# Substitutions in a minibinder against a bacterial HEPN AbiU2-like domain-containing protein

Target sequence: MPELDFMTRSDIESAIRRIDELFACQIFTQANSRHVLFRAAFIELLIALRDLMYKTEAFSSRINFDDDVKKLARVNDVSDLIKYVRDALCHPDSENHYIEAGMKATFNVAFGRCNLLSIGDFVQASLYEDDICFFFGSHGIYLQRHVVRAFNEAKAKLQPLLAVPL

Starting binder: MPVVFAVELSSDDANEFMNAVASLLFGHSEDVDIDIEITVSPNDDGDSAVLVVIDFDDNDVGDDEDVREFIRELAREFNEIYARFRERDR

Here is the predicted structure of the unmutated complex.
């Protein structure tokens, strides 16, 4: 079993704590959809989660479920999806945002089930009444089905390593 | 300078409305870089609340007067699109 050095362990524990706190503050709700920090909180969430999932792959195993993951633009599982979305969020001029030349959509959100955009092959649709879907190009990422699930799987994979005394 | 539109439509009409809005904005995007943010959420009546935030590069449009006129044009065009759906729902 690989051992974590102090700095890596500290980074993992910090990321878990940040993500727990972001969920506990309950900003990701319909009532807060216009809150000035709604987008900023989602950005922080994805940065912390992507880092955590990278470390999970390096020290344990890849989180690779693909339920509701569109197989586009080299995205094949939830780890790819979360990397794609984090990259899109951190690069507002990325090609990932563009619907057409000169027109981009940087942060489209659906609470519950809806068909948001359907223009030719470009489709943004949320399938679940009990979830929130964030859209980046033709990819959608669900708060519960993707983000929360990936976080819980990362925690479960890393806990044996965090339990070992330094 | 962001422009905000907020409407309520049936869930089926909301998708068709947003596709019409996207088509309108694509026409403008040949000359003006456009950034949109769309939020769709259910309301109490089974309709959807649709919020569209549109931002654009003022420098692509011109001076303050040109920007104000562009905003008025967008508002007219949005209201024309929305009126078609309101007519259907009466």
């Amino acid at each position: 079993m690989p051992e974590l050095d102090f700095m890596t362990r500290s980074d993992i524990e910090s990321a878990i704590r940040r993500i727990d706190e972001l969920f506990a503050c309950q900003i990701f709700t319909q009532a807060n959809s216009r809150h000035v920090l709604f987008r900023a909180a989602f950005i922080e969430l994805l940065i912390a989660l992507r880092d955590l999932m990278y470390k999970t792959e390096a020290f344990s195993s890849r989180i690779n479920f693909d339920d509701d993951v569109k197989k586009l633009a080299r995205v094949n599982d939830v780890s790819d999806l979360i990397k794609y979305v984090r990259d899109a969020l951190c690069h507002p001029d990325s090609e990932n945002h563009y619907i057409e030349a000169g027109m981009k959509a940087t942060f489209n959100v659906a609470f519950g089930r809806c068909n948001l955009l359907s223009i030719g092959d470009f489709v943004q649709a949320s399938l679940y009444e009990d979830d929130i879907c964030f859209f980046f190009g033709s990819h959608g990422i669900y708060l519960q089905r993707h983000v929360v699930r990936a976080f819980n799987e990362a925690k479960a994979k890393l806990q044996p390593l965090l339990a070992v005394p330094l | 300078m962001p422009v905000v539109f907020a409407v309520e439509l049936s869930s089926d009409d909301a998708n068709e409305f947003m596709n019409a809005v996207a088509s309108l904005l694509f026409g403008h995007s040949e000359d003006v870089d456009i950034d949109i943010e769309i939020t769709v959420s259910p309301n109490d009546d089974g309709d959807s609340a649709v919020l569209v935030v549109i931002d654009f590069d003022d420098n692509d449009v011109g001076d303050d007067e040109d920007v104000r006129e562009f905003i008025r044009e967008l508002a007219r065009e949005f209201n024309e699109i929305y009126a078609r759906f309101r007519e259907r729902d009466r």

Every structure and binding effect described here is a computational prediction rather than a measurement.

## Step 1: D33→H/I36→R/E37→I

Binder loop residue D33 grazes target G102. In the binder's second strand, I36 contacts target M103 and A105 and pairs its backbone with K104 and T106, while E37 forms a salt bridge with target R39, hydrogen-bonds to T106 and touches F107.

These substitutions may render the binder far less potent than the starting design, the first parent sequence. No reliable pose emerges. Putting charge into a nonpolar contact and removing a salt bridge are both plausible causes.

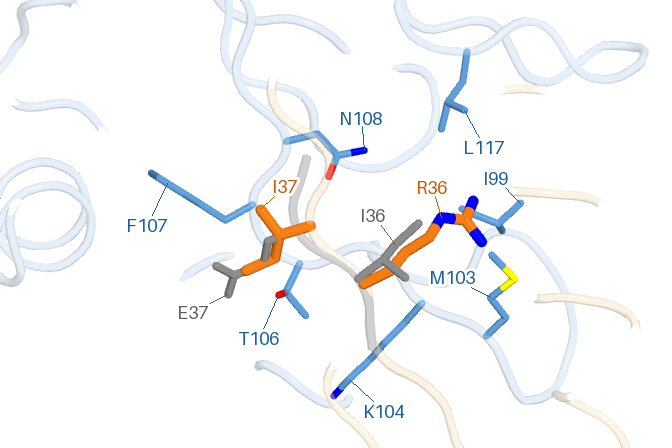
I36→R/E37→I laid onto the parent's pose near target M103, T106 and F107, with old side chains gray, new ones orange and target residues blue. Throughout, dashed lines are the polar contacts of just the one model drawn; a bond that most other predictions lack is treated as absent in the text.

## Step 2: L25→V/I38→Y

L25, in the binder's first helix, touches target M103. Binder I38 lies against target N108, L116 and L117, with backbone hydrogen bonds to N108 and V109.

Swapped into the parent sequence, the pair severely impairs predicted binding, and the complex cannot be modelled with confidence. Tyrosine may be too bulky beside the target's leucines, though L25→V could also be responsible.

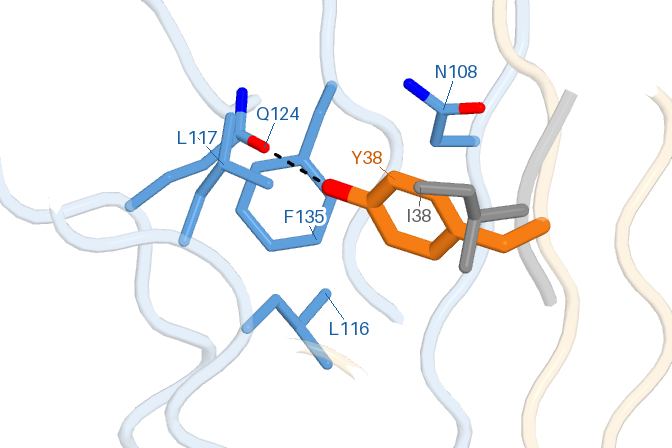
I38→Y beside target N108, L116 and L117.

## Step 3: D35→I/L51→R

Binder D35 touches target K104 and T106, hydrogen-bonding to the latter. L51, in the binder's third strand, rests against target R34.

The model says this pair strengthens the interface, and it is carried forward. I35 keeps both neighbours without the hydrogen bond, and R51 still touches target R34 despite their like charges. Binder I34 gains target M103, while binder N15 loses a hydrogen bond to target L116. Isoleucine favors strand geometry and may steady the pairing, but neither substitution is tested alone.

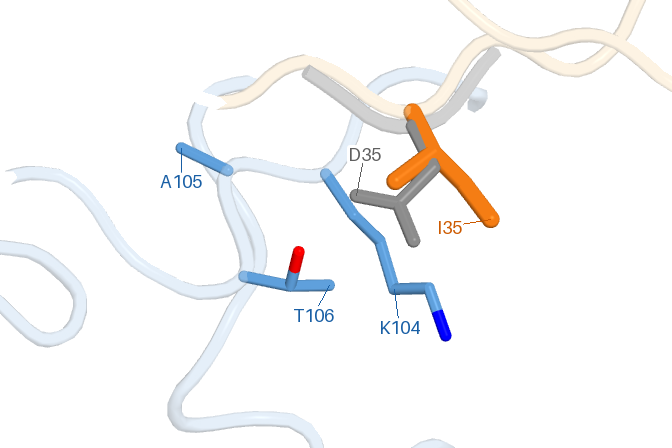
D35→I beside target K104, A105 and T106.

## Step 4: M18→S/E37→V/S41→Y

Binder helix residue M18 brushes target L116 and L117. Binder E37 holds its salt bridge to target R39, and binder S41 touches target Q30 and F111.

The trio may leave the binder far less potent than the parent sequence. Its placement is uncertain, so the contacts cannot say why, although losing E37 is a feature shared with step 1.

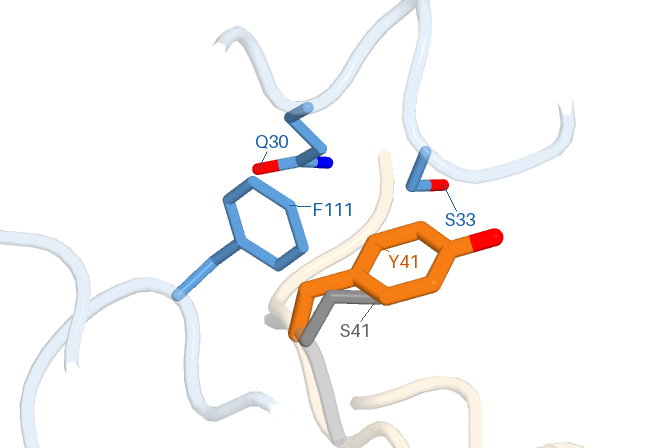
S41→Y near target Q30, S33 and F111.

## Step 5: F26→V

F26, in the binder's first helix, leans on target E100.

In the parent sequence, this substitution boosts predicted binding and is kept. V26 retains E100 and reaches target I119, while binder N19 loses a contact with target S118. The compact side chain probably lets the helix settle against a nonpolar neighbour.

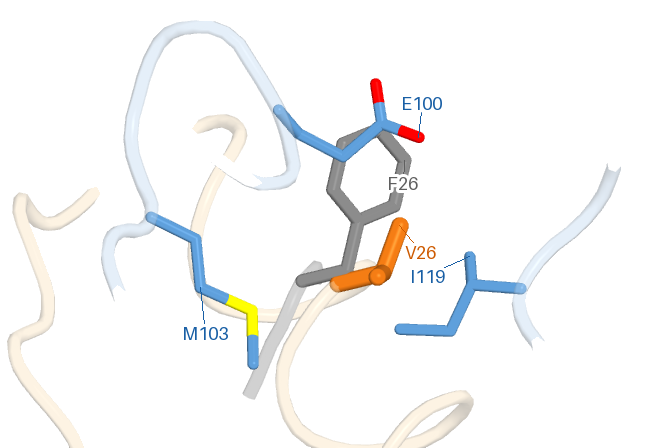
F26→V among target E100, M103 and I119.

## Step 6: V40→I/P42→V/N79→Q

Binder V40 pairs its backbone with target V109 and F111 and touches C114 and L116. Binder P42, just past the strand, touches target Q30 and F111, with a backbone hydrogen bond to Q30. N79, in the binder's second helix, has no lasting target contact.

The model says the interface strengthens, and all three join the parent sequence. I40 keeps the same partners and Q79 stays clear. V42 pairs its backbone with target F111 and touches C114. Binder S29 trades target G102 for a hydrogen bond to E100, binder I36 trades M103 for I99, and binder N19 loses its hydrogen bond to the S118 backbone. Unlike proline, valine has a backbone NH to donate, which may extend the strand pairing, though its share of the gain is unknown.

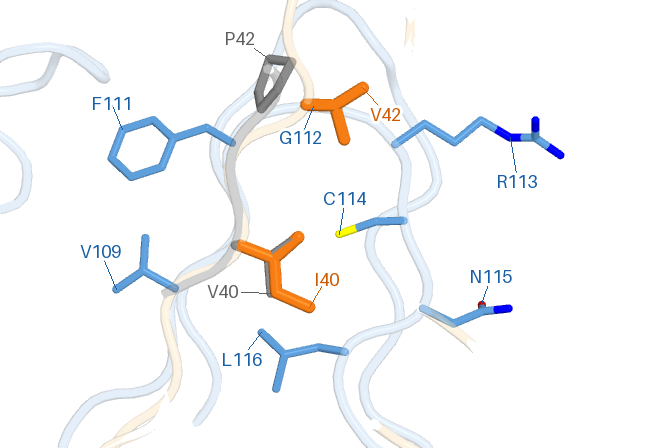
V40→I/P42→V beside target V109, F111, C114 and L116.

## Step 7: A14→I/I71→A

A14 and I71, in the binder's first and second helices, make no persistent target contact.

The pair may make the binder more potent, and the variant becomes the parent sequence. I14 only grazes target C114, and A71 stays away. Binder N15 gains a hydrogen bond to the target N115 backbone, but binder S41 loses F111 and binder D44 nears the like-charged target E129. These mixed shifts do not clearly explain the gain.

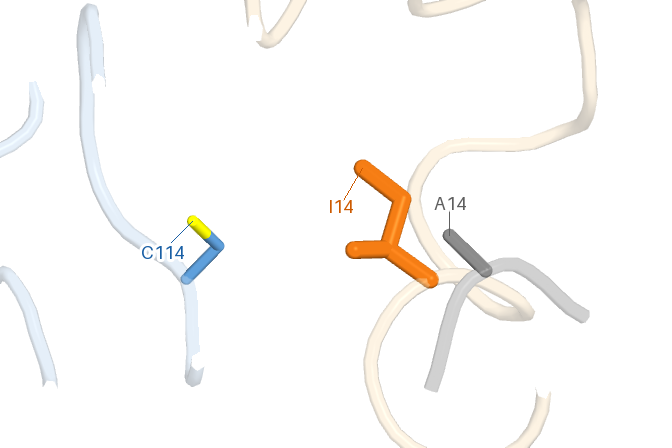
A14→I near target C114.

## Step 8: V7→A/L9→V/S41→I

V7 and L9, in the binder's first strand, lie off the interface. Binder S41 touches target Q30.

Swapped in, these substitutions scarcely alter predicted binding, so the parent sequence stays. A7 and V9 remain uninvolved, while I41 adds contact with target F111 to no evident benefit.

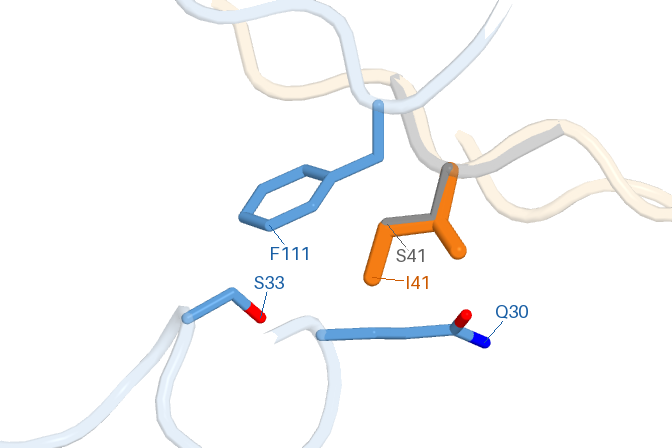
S41→I beside target Q30, S33 and F111.

## Step 9: V42→A/D44→T

Binder V42 pairs with the target F111 backbone and touches G112 and C114. Binder loop residue D44 sits near target E129.

The model says the pair weakens the interface, and it is dropped. A42 keeps the backbone pairing but loses the other two contacts, while T44 touches E129 without a charge conflict. The lost packing may outweigh any electrostatic relief.

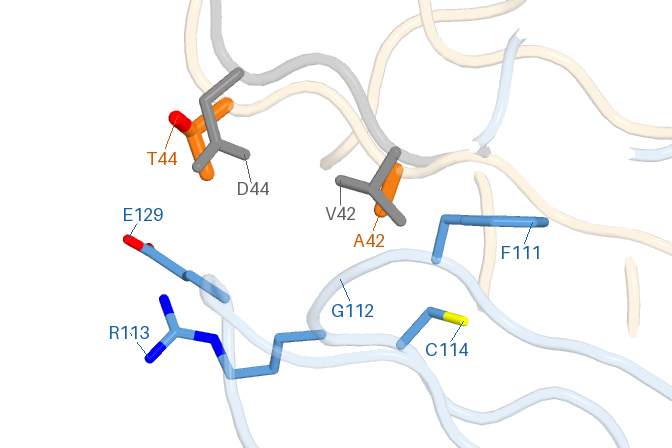
V42→A/D44→T near target F111, G112, C114 and E129.

## Step 10: D63→T/R72→Q

Neither D63, in a binder loop, nor R72, in its second helix, engages the target.

The variant may be about as potent as the parent sequence, which is retained. Both new residues also miss the target, which likely explains the indifference.

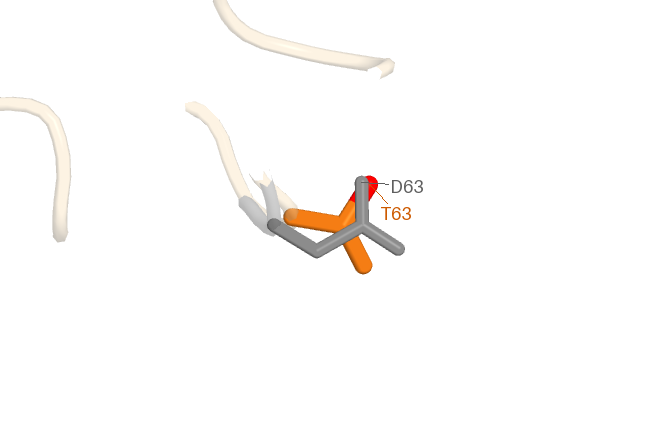
D63→T, with no target residue close enough to draw.

## Step 11: S41→I/D57→Q

Binder S41 contacts target Q30, while binder loop residue D57 lies outside the interface.

Introducing the pair leaves predicted binding much the same, and it is not adopted. Q57 finds no partner. I41 reaches target F111, but binder V26 loses target E100, perhaps an even trade.

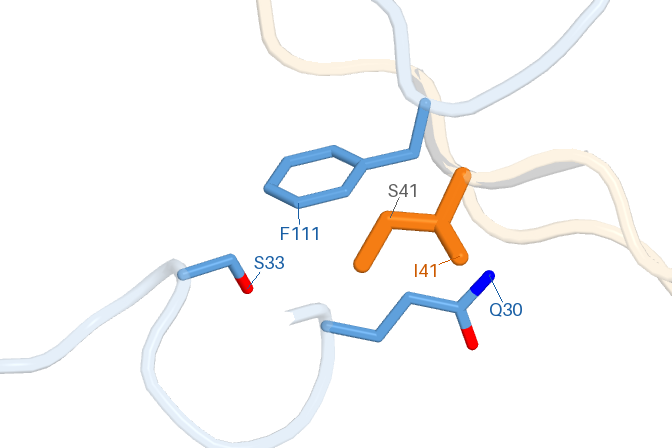
S41→I near target Q30, S33 and F111.

## Step 12: S41→I

Binder S41, next to target Q30, now changes alone.

The model says the interface remains about as strong, and the parent sequence stands. The gain of target F111 and loss of E100 recur. An extra nonpolar contact evidently need not improve a design.

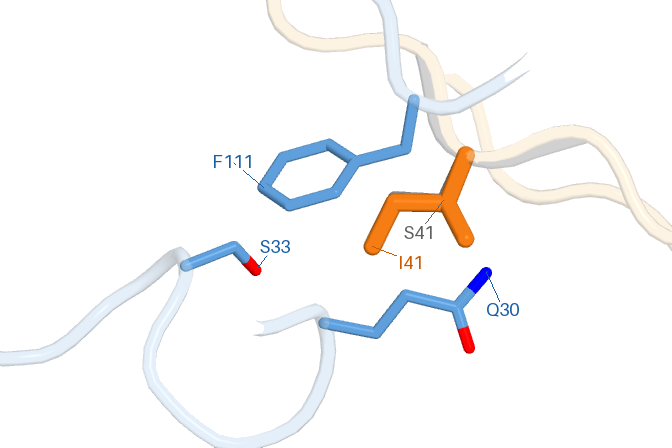
S41→I with target Q30, S33 and F111.

## Step 13: A22→D/I40→M

A22, in the binder's first helix, touches target I119. Binder I40 pairs with target V109 and F111 and nestles against C114 and L116.

These substitutions may render the binder much less potent, and they are discarded. No trustworthy pose is found. Aspartate could be costly beside the nonpolar I119, and flexible methionine may support the strand less well than isoleucine.

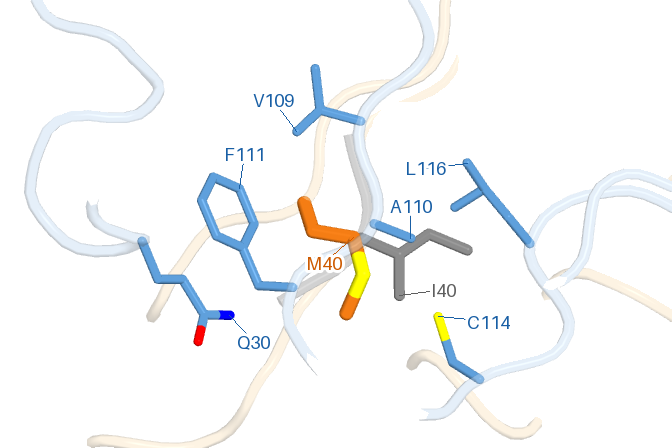
I40→M near target V109, F111, C114 and L116.

## Step 14: L25→V

Binder L25 now makes only glancing contact with target M103.

Placed in the parent sequence, valine sharply impairs predicted binding and is rejected. V25 touches M103, yet binder I36 loses target I99 and binder V42 loses G112. Valine suits helices less than leucine and may disturb the binder's own packing. This substitution could therefore account for step 2 without I38→Y.

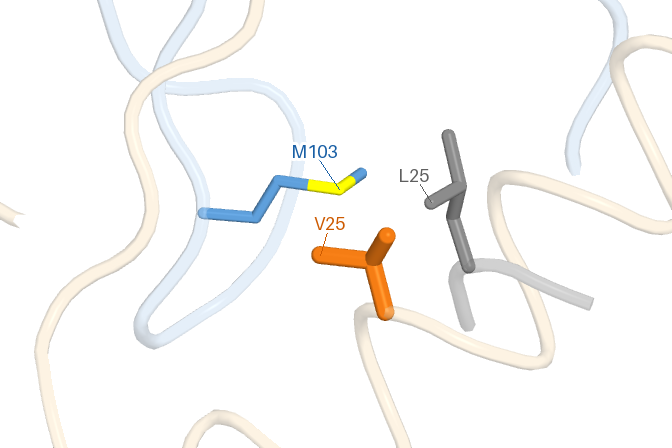
L25→V beside target M103.

## Step 15: A22→L/E37→N/I40→T

Binder A22 meets target I119, binder E37 engages target R39, T106 and F107, and binder I40 lies against target C114 and L116.

The model says this combination greatly weakens the interface, so it is set aside. L22 adds target M103, but N37 has only a hydrogen bond to the T106 backbone. T40 gains target A110 and loses L116. Binder M18 gains target L117, while binder N15, V26 and S29 each lose an interaction. The missing salt bridge and a polar residue at a nonpolar site are likely contributors.

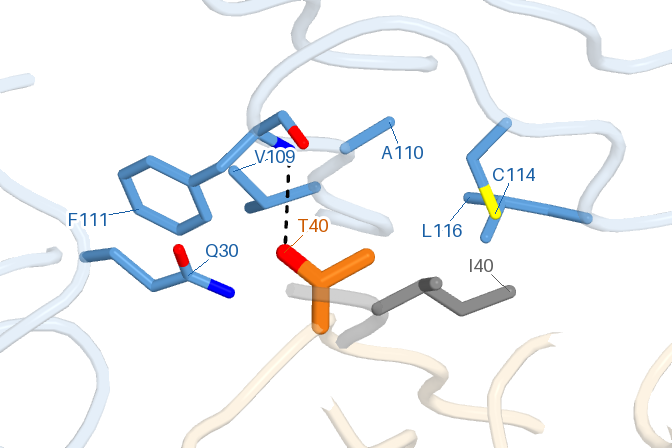
I40→T near target V109, A110, C114 and L116.

## Step 16: A22→V/E37→A/I40→M

The same binder positions change: A22 beside target I119, E37 bridging to target R39, and I40 against target C114 and L116.

Relative to the parent sequence, the variant may be far less potent, and it is not kept. V22 adds target L117 and M40 adds N115, but A37 merely skims T106, F107 and N108. Contacts appear with target G102 and M103, while binder N15 and S29 lose hydrogen bonds and binder V42 loses target G112. Added packing apparently fails to replace the lost polar interactions.

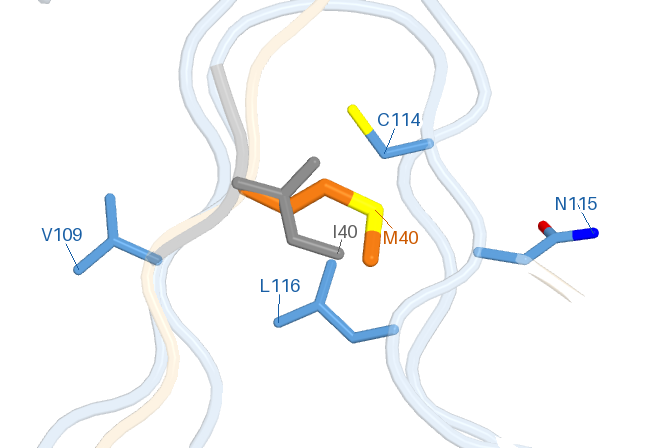
I40→M beside target V109, C114, N115 and L116.

## The resulting design

The best design comes from step 7 and carries A14→I/F26→V/D35→I/V40→I/P42→V/L51→R/I71→A/N79→Q. It is predicted to bind far better than the start, with a confidently modelled interface.

Final binder: MPVVFAVELSSDDINEFMNAVASLLVGHSEDVDIIIEITISVNDDGDSAVRVVIDFDDNDVGDDEDVREFARELAREFQEIYARFRERDR

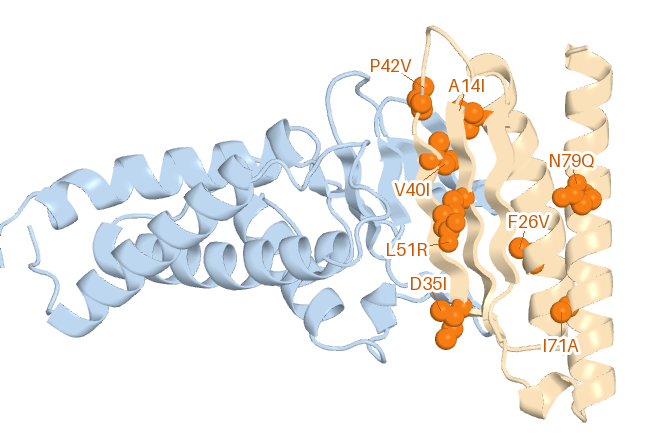
The whole final complex, with the target pale blue, the binder pale orange and side chains that differ from the start as orange spheres.

## What this target wants

The predictions favor a binder strand, residues 34 to 42, that pairs its backbone with the target from G102 to F111. Branched nonpolar side chains suit it: I36 against target I99 and A105, I38 against L116 and L117, I40 against C114 and L116, and V42 against G112 and C114. Binder E37 supplies the salt bridge to target R39. Every variant lacking it fares far worse, although each carries other substitutions too.

On the binder's first helix, the predictions favor valine over phenylalanine at 26 and leucine over valine at 25, both tested singly. Binder N15 and S29 hydrogen-bond to target N115 and E100. Alanine looks safest at binder position 22, facing target I119, and position 41 accepts serine or isoleucine.

On the weaker evidence of combined substitutions, the predictions argue against charge at binder positions 22 or 36, methionine or threonine at 40, and alanine at 42.